Interviewer: What is the target?

Designer: It is a DUF4259 domain-containing protein from Pseudomonadota, possibly just one domain of it. The site is a mostly helical surface where leucine and tryptophan lie among acidic side chains.

Interviewer: The target sequence is MGTWANDSFGNDDAADWLDELTDRNDLGLVRETVARVLTAEGYLEAPDAAEALAACEVLAAARGRPTAAAQDEDALMDWLARVEPVVDDALVAQAVQAIDRILGADSELRELWEESGGLEDWQGEVRALRGNLVG

The starting design, a 73-residue minibinder, is NRRNREREREELEELREEIIEMMREAIIEIEEYAKEGGEESEKIIYRLKWILDILAYRLAEAEEELEELEEEQ

Predicted structure:
């Protein structure tokens, strides 16, 4: 039914990031990626935001609440089965803060979606991911 | 009712055509900036590729909605 949920991994930045994740055996890259958004000063560039959304997808899936986009990524699901990462509540809280930063002002990725006429749909998908993280 | 569904179909078909045209324009711009080269052109191409990715996503959604309306006939 749902073949429309590839936006988090359907861009080159997120795809390259996922390839890097599969060479790792823990959540170190996820932590680094989330931290990069939280420590960004001023304007948040789209590559950093796209990678952070991919990192949030990993965290939601690791907590047993994958989005449809994450379920369709065999490389991610295979990685999760192999590594079985443990996600602590502090990292989830940081991921939520990163999502709120990406949805907020001075976010290049938000501007690109707004300029292309898809802002509300994108915001809805990102908020759904946020819900899977906290839920 | 049938009138509302016909209006929805016509609006979705028009949106699909607009998205396709915007994608065509973005591809032409990417090709033109690729010929010029340089750091400034690379930044513009990066943003155009993001716009293309977003438009492709929106096109897929519009096409799925059109398929759903066709199945309700």
């Amino acid at each position: 039914m749902g073949t429309w949920a590839n936006d988090s991994f359907g861009n080159d930045d997120a795809a390259d990031w996922l390839d890097e994740l599969t060479d790792r055996n823990d959540l170190g890259l996820v932590r680094e990626t989330v931290a990069r958004v939280l420590t960004a000063e001023g304007y948040l560039e789209a590559p950093d935001a796209a990678e952070a959304l991919a990192a949030c997808e990993v965290l939601a899936a690791a907590r047993g609440r994958p989005t449809a986009a994450a379920q369709d990524e065999d490389a991610l699901m295979d990685w999760l089965a192999r590594v079985e990462p443990v996600v602590d509540d502090a990292l989830v809280a940081q991921a939520v803060q990163a999502i709120d930063r990406i949805l907020g002002a001075d976010s290049e990725l938000r501007e690109l979606w707004e300029e292309s006429g898809g802002l509300e749909d994108w915001q809805g998908e990102v908020r759904a991911l946020r819900g899977n993280l906290v839920g | 009712n049938r009138r509302n569904r016909e209006r929805e179909r016509e609006e979705l078909e028009e949106l699909r055509e607009e998205i396709i045209e915007m994608m065509r324009e973005a591809i032409i711009e990417i090709e033109e900036y690729a010929k010029e080269g340089g750091e400034e052109s690379e930044k513009i191409i990066y943003r155009l590729k993001w716009i293309l990715d977003i438009l492709a996503y929106r096109l897929a959604e519009a096409e799925e909605e059109l398929e759903e309306l066709e199945e309700e006939q």

How do they meet?

Designer: The binder's second helix lies against the target's Leu112, Trp113 and Ser116, beside the acidic Glu108 and Glu115. All structures here are predictions, and the binding outcomes are computed from their interfaces, not measured.

Interviewer: Take the binder substitution W50S. Trp50 rests against the target's Asn11, Ala50, Leu109 and Leu112. What happens?

Designer: It is predicted to boost binding and becomes the running best. Ser50 touches only Leu112, and the binder shifts. Its Tyr46 leaves the target's Asp13 and Pro47, but its Arg47 gains a hydrogen bond to Tyr43 and a salt bridge to Glu111, and its Ile51 meets Glu115. The bulky indole may have kept the helix from settling there.

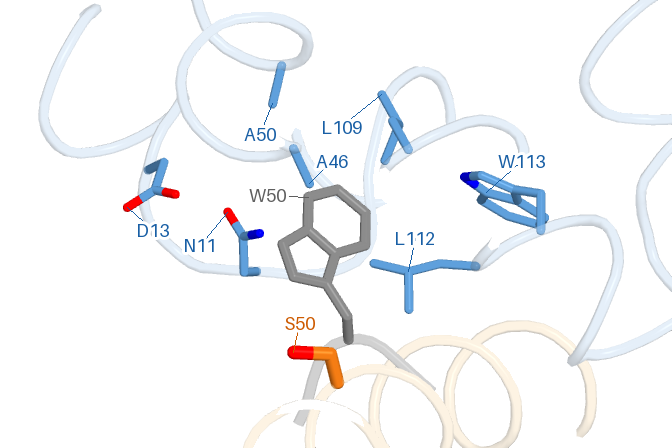
W50S is shown near the target's Asn11, Leu109 and Leu112, with the old side chain gray, the new one orange and target residues blue. The close-ups each come from a single predicted structure, whose polar contacts are dashed; a bond that most other predictions lack is treated as absent in the text.

Interviewer: What about K49T with Y57Q? Lys49 has no consistent contact, while Tyr57 lies against the target's Asn6 and Trp113.

Designer: This variant is expected to be a far weaker binder, and no reliable placement emerges for it. Losing the aromatic ring beside Trp113 is a plausible cause, but threonine also suits helices poorly, and the effects cannot be separated.

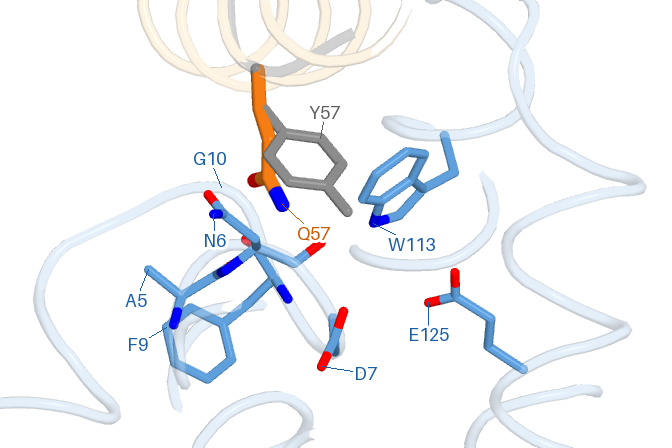
Y57Q, with the variant laid onto the earlier design's pose, is shown near the target's Asn6, Asp7 and Trp113.

Interviewer: Ile51 contacts the target's Leu112 and Glu115. How does I51L fare?

Designer: It is predicted to boost binding greatly, and the running best now carries Ser50 and Leu51. Leucine keeps those contacts and adds Ser116. The binder's Arg58 also settles against Ser116 and its Tyr46 regains Asp13 and Pro47, although Ser50 loosens from Leu112 and Ile54 from Ser116. Leucine branches farther from the backbone and favors helices, which probably improves the fit.

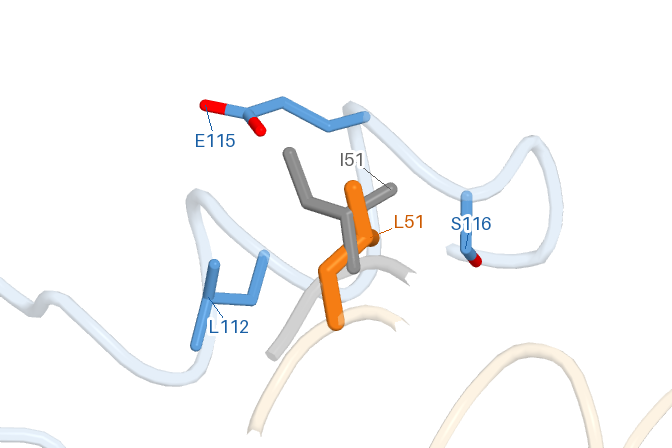
I51L is shown with the target's Leu112, Glu115 and Ser116.

Interviewer: Consider I54F with E61Q. Ile54 sits on the target's Leu112 and Trp113, and Glu61 has no lasting partner.

Designer: The pair is predicted to diminish binding sharply. Phe54 adds Ser116 and Gln61 reaches Trp4, but the binder moves, pulling its Arg47 off Leu112 and its Tyr46 off Asp13 and Pro47. The ring may be too large for this spot, though neither substitution is tested alone.

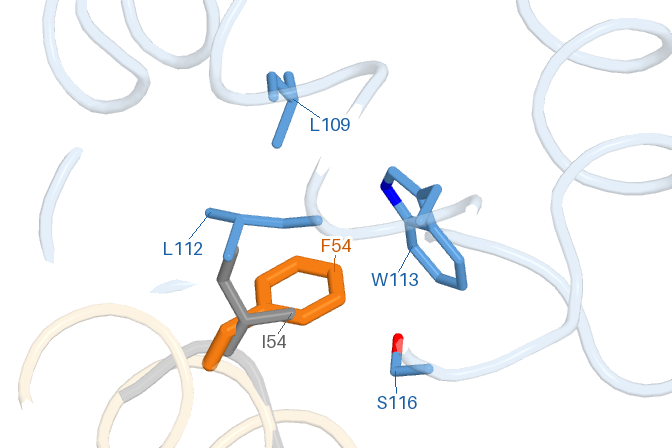
I54F, with the old binder laid onto the new pose, is shown beside the target's Leu109, Leu112, Trp113 and Ser116.

Interviewer: Arg47 forms salt bridges with the target's Glu108, Glu111 and Glu115, hydrogen-bonds to Tyr43 and leans on Leu112. What does R47I do?

Designer: A much weaker binder is expected. Ile47 only grazes Leu112, and the binder's Tyr57 loses a contact with Ala5. This acidic patch apparently needs a long, positive side chain, and isoleucine offers neither reach nor charge.

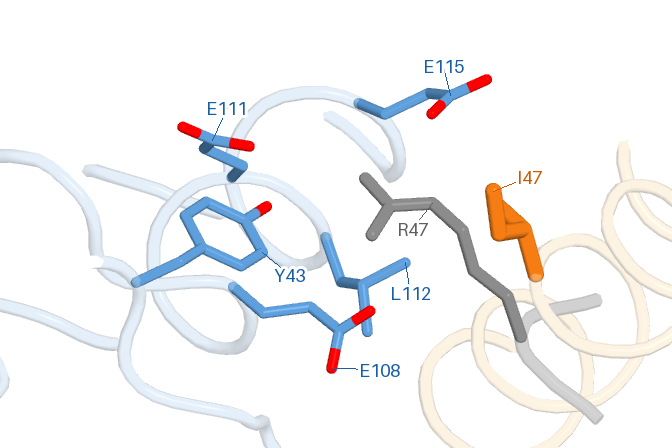
R47I is shown with the target's Tyr43, Glu108, Glu111, Leu112 and Glu115.

Interviewer: And L51N with E61L? Leu51 covers the target's Leu112, Glu115 and Ser116, while Glu61 holds no regular contact.

Designer: Together they are predicted to diminish binding greatly. Asn51 trades that packing for a hydrogen bond to Glu115, Leu61 finds no partner, and the binder's Tyr46 loses Asp13 and Pro47. Small gains elsewhere do not compensate. Lost nonpolar surface at 51 is the likelier cause, though Leu61 could contribute.

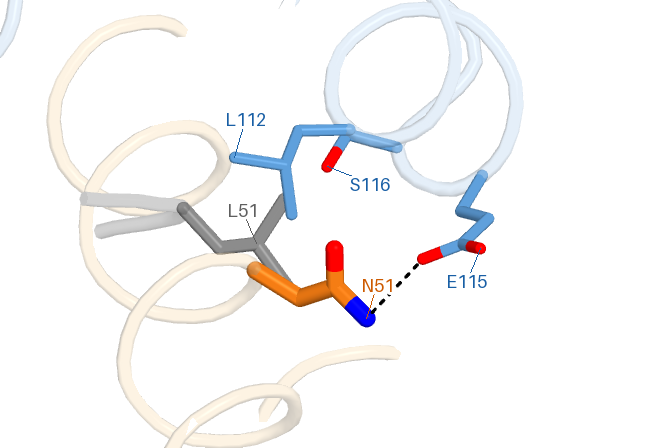
L51N is shown beside the target's Leu112, Glu115 and Ser116.

Interviewer: Tyr46 hydrogen-bonds to the target's Asp13 and touches Pro47. What comes of Y46P?

Designer: Predicted binding is about the same, so the running best keeps tyrosine. Pro46 has no stable contact, which suggests that the tyrosine's interactions add little. The contacts do not explain why a helix-disrupting residue is tolerated.

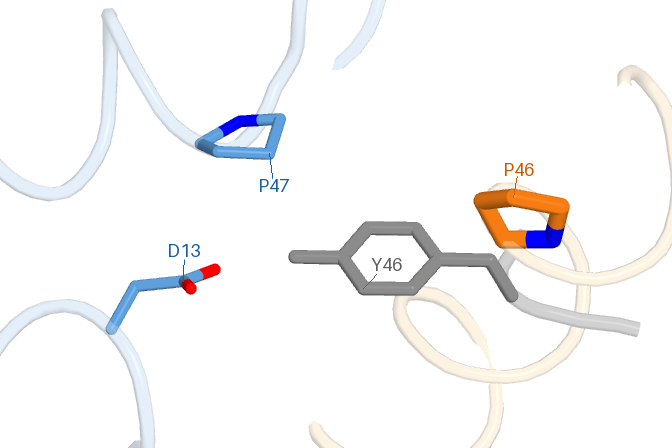
Y46P is shown with the target's Asp13 and Pro47.

Interviewer: Back at Leu51, against the target's Leu112, Glu115 and Ser116, what about L51Y?

Designer: It is expected to bind about equally well, and leucine stays. Tyr51 keeps the same neighbors and adds a hydrogen bond to the Glu115 backbone. The binder's Asp53 picks up Asn11 and Asp12, while its Tyr57 loses Ala5. There seems to be room for a ring, provided the packing survives.

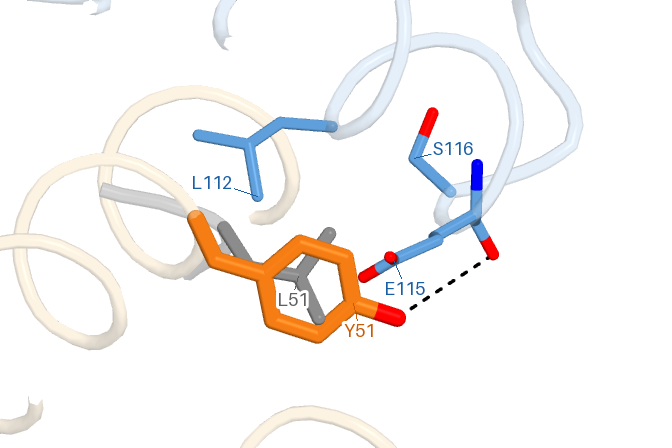
L51Y is shown against the target's Leu112, Glu115 and Ser116.

Interviewer: Now M22W with I54E. Met22, on the binder's first helix, touches the target's Ser116, and Ile54 contacts Leu112 and Trp113.

Designer: That combination is predicted to diminish binding severely, and its position on the target becomes too uncertain to describe. A carboxylate against nonpolar residues on an acidic surface is probably costly, but tryptophan's bulk at 22 may share the blame.

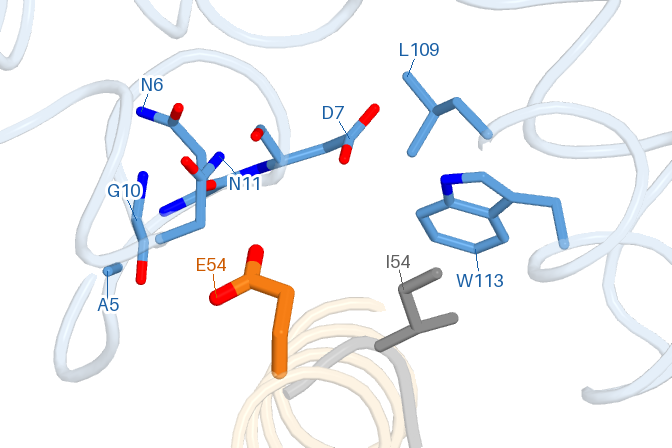
I54E, with the variant laid onto the earlier design's pose, is shown near the target's Asp7, Asn11, Leu109 and Trp113.

Interviewer: What if Met22, beside the target's Ser116, changes alone, as M22F?

Designer: The variant is expected to be a weaker binder. Phe22 contacts Glu115 instead of Ser116. Flexible methionine may fit this edge better than a rigid ring does.

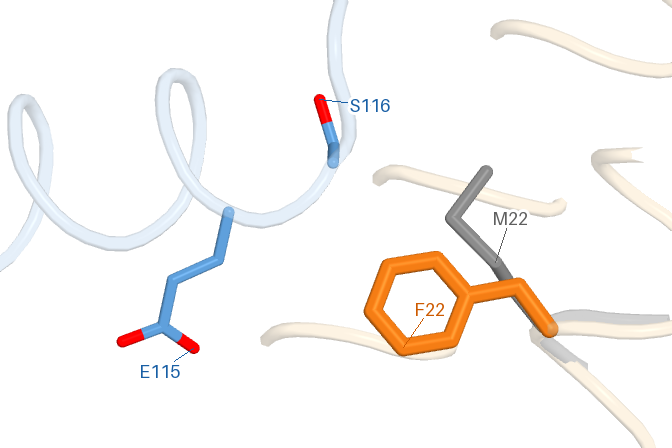
M22F is shown with the target's Glu115 and Ser116.

Interviewer: Arg58 lies along the target's Trp113, Ser116, Gly117 and Gly118, and hydrogen-bonds to the Ser116 backbone. How does R58M do?

Designer: It is predicted to diminish binding. Met58 retains much of the packing but loses Gly117 and the hydrogen bond, and the binder's Tyr57 slips from Ala5 and Asn6. Methionine can mimic arginine's nonpolar stem, but the polar tip seems to matter too.

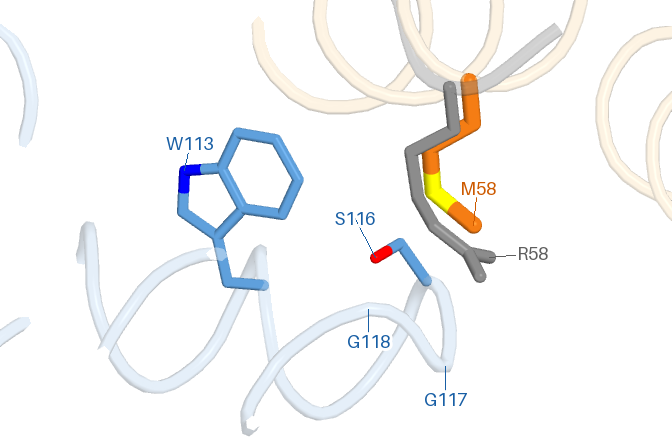
R58M is shown with the target's Trp113, Ser116, Gly117 and Gly118.

Interviewer: Glu64 makes no persistent contact with the target. What about E64M?

Designer: Essentially no change in binding is predicted, and it is not kept. Met64 finds no partner either, so this position probably lies outside the working interface.

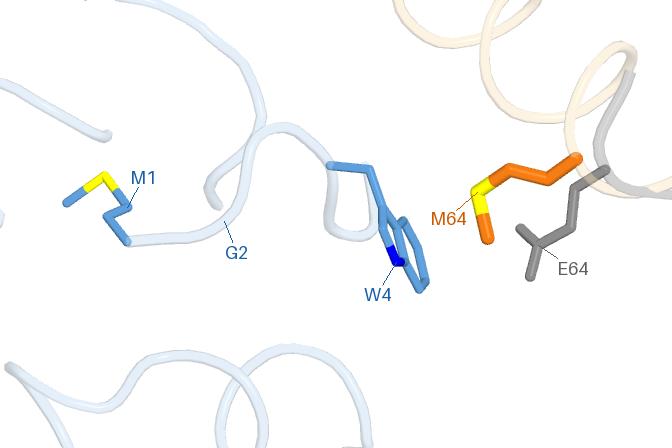
E64M is shown with the target's Met1, Gly2 and Trp4.

Interviewer: Take Y46R with S50I. Tyr46 contacts the target's Asp13 and Pro47, and Ser50 just brushes Leu112.

Designer: This is expected to be a stronger binder, and both substitutions join Leu51 in the running best. The binder shifts, Ile50 packs against Leu112, Arg46 has no fixed partner, and Tyr57 loses Ala5. Isoleucine may supply nonpolar contact without tryptophan's bulk, while arginine may suit the target's overall negative charge. Neither can be credited alone.

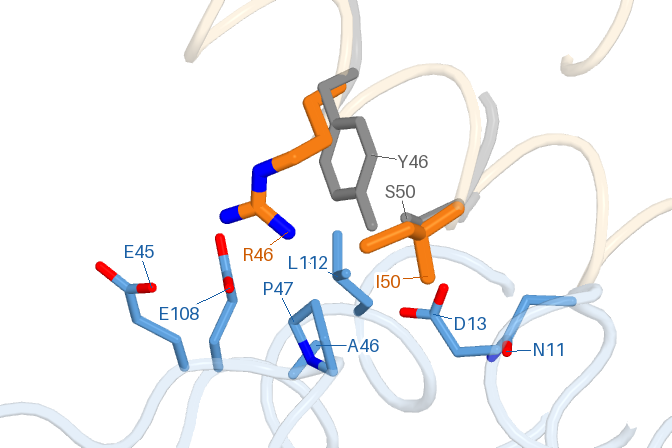
S50I and Y46R are shown near the target's Asp13, Pro47, Glu108 and Leu112.

Interviewer: Asp53 has no regular target partner in this design. What does D53G do?

Designer: It leaves predicted binding roughly unchanged, so aspartate remains. The Gly53 backbone hydrogen-bonds to the target's Ser8, a gain that glycine's poor helix propensity may offset.

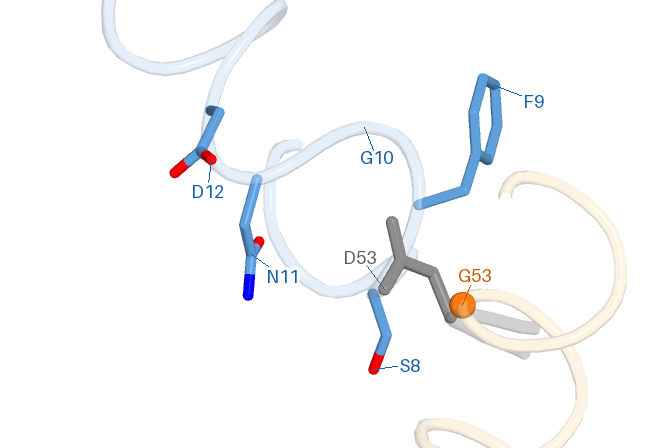
D53G is shown beside the target's stretch from Ser8 to Asp12.

Interviewer: And R58I? Arg58 still spans the target's Trp113 and Ser116 through Gly118, with its hydrogen bond to the Ser116 backbone.

Designer: Here a weaker binder is expected. Ile58 keeps Trp113 and Ser116 but loses the glycines and the hydrogen bond, and extra packing between the binder's Arg47 and Glu108 does not make up for it. As with methionine, nonpolar contact alone appears insufficient.

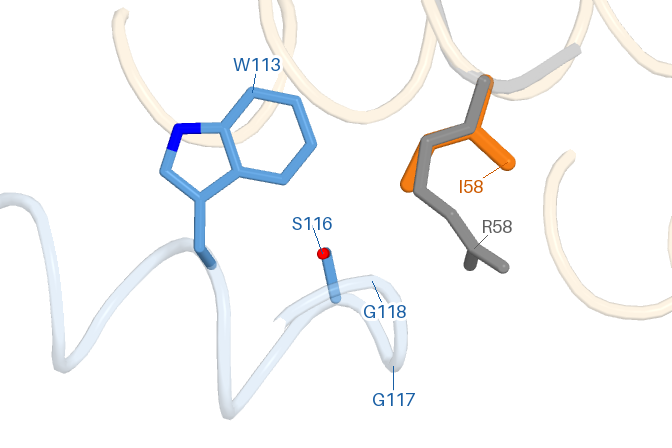
R58I is shown with the target's Trp113, Ser116, Gly117 and Gly118.

Interviewer: What about I50V with L55F? Ile50 rests on the target's Leu112, and Leu55 on Ser116.

Designer: The pair is predicted to diminish binding. Both new residues keep those partners, and the binder's Tyr57 gains a hydrogen bond to Glu125, but its Met22 loses Ser116. Valine may cover less of Leu112, or phenylalanine may crowd Met22; this variant cannot tell them apart.

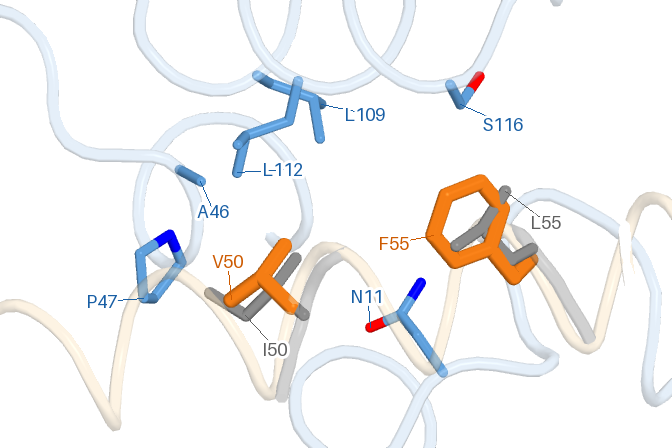
I50V and L55F are shown near the target's Leu109, Leu112 and Ser116.

Interviewer: Which design is best overall?

Designer: The one carrying Y46R, W50I and I51L relative to the start. It is expected to be a far stronger binder than the starting design, and its interface is predicted with confidence.

Its sequence is NRRNREREREELEELREEIIEMMREAIIEIEEYAKEGGEESEKIIRRLKILLDILAYRLAEAEEELEELEEEQ

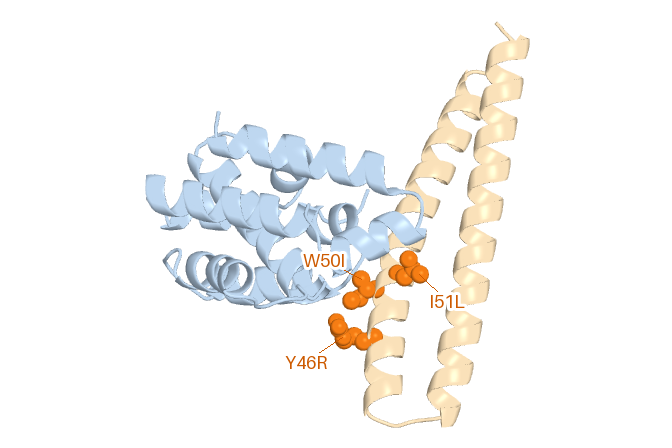
The whole final complex is shown with the target pale blue, the binder pale orange and the side chains that differ from the start as orange spheres.

Interviewer: So what does this target want from a binder?

Designer: The predictions favor a helix with nonpolar side chains over the target's Leu112, Trp113 and Ser116, flanked by arginines. The binder's Arg47 pairs with Glu108, Glu111 and Glu115, and its Arg58 hydrogen-bonds to the Ser116 backbone. Between them, position 51 favors leucine or tyrosine over isoleucine, and Met22 fits the edge by Ser116. Ile50, Ile54, Leu55 and Tyr57 complete the surface, though their support comes from paired substitutions. Positions 46, 53 and 64 look tolerant.

The predictions argue against nonpolar replacements for either arginine, tryptophan at 50 and rings at 22. With less certainty, they also disfavor a small polar residue at 51, a ring or negative charge at 54, and losing the ring at 57.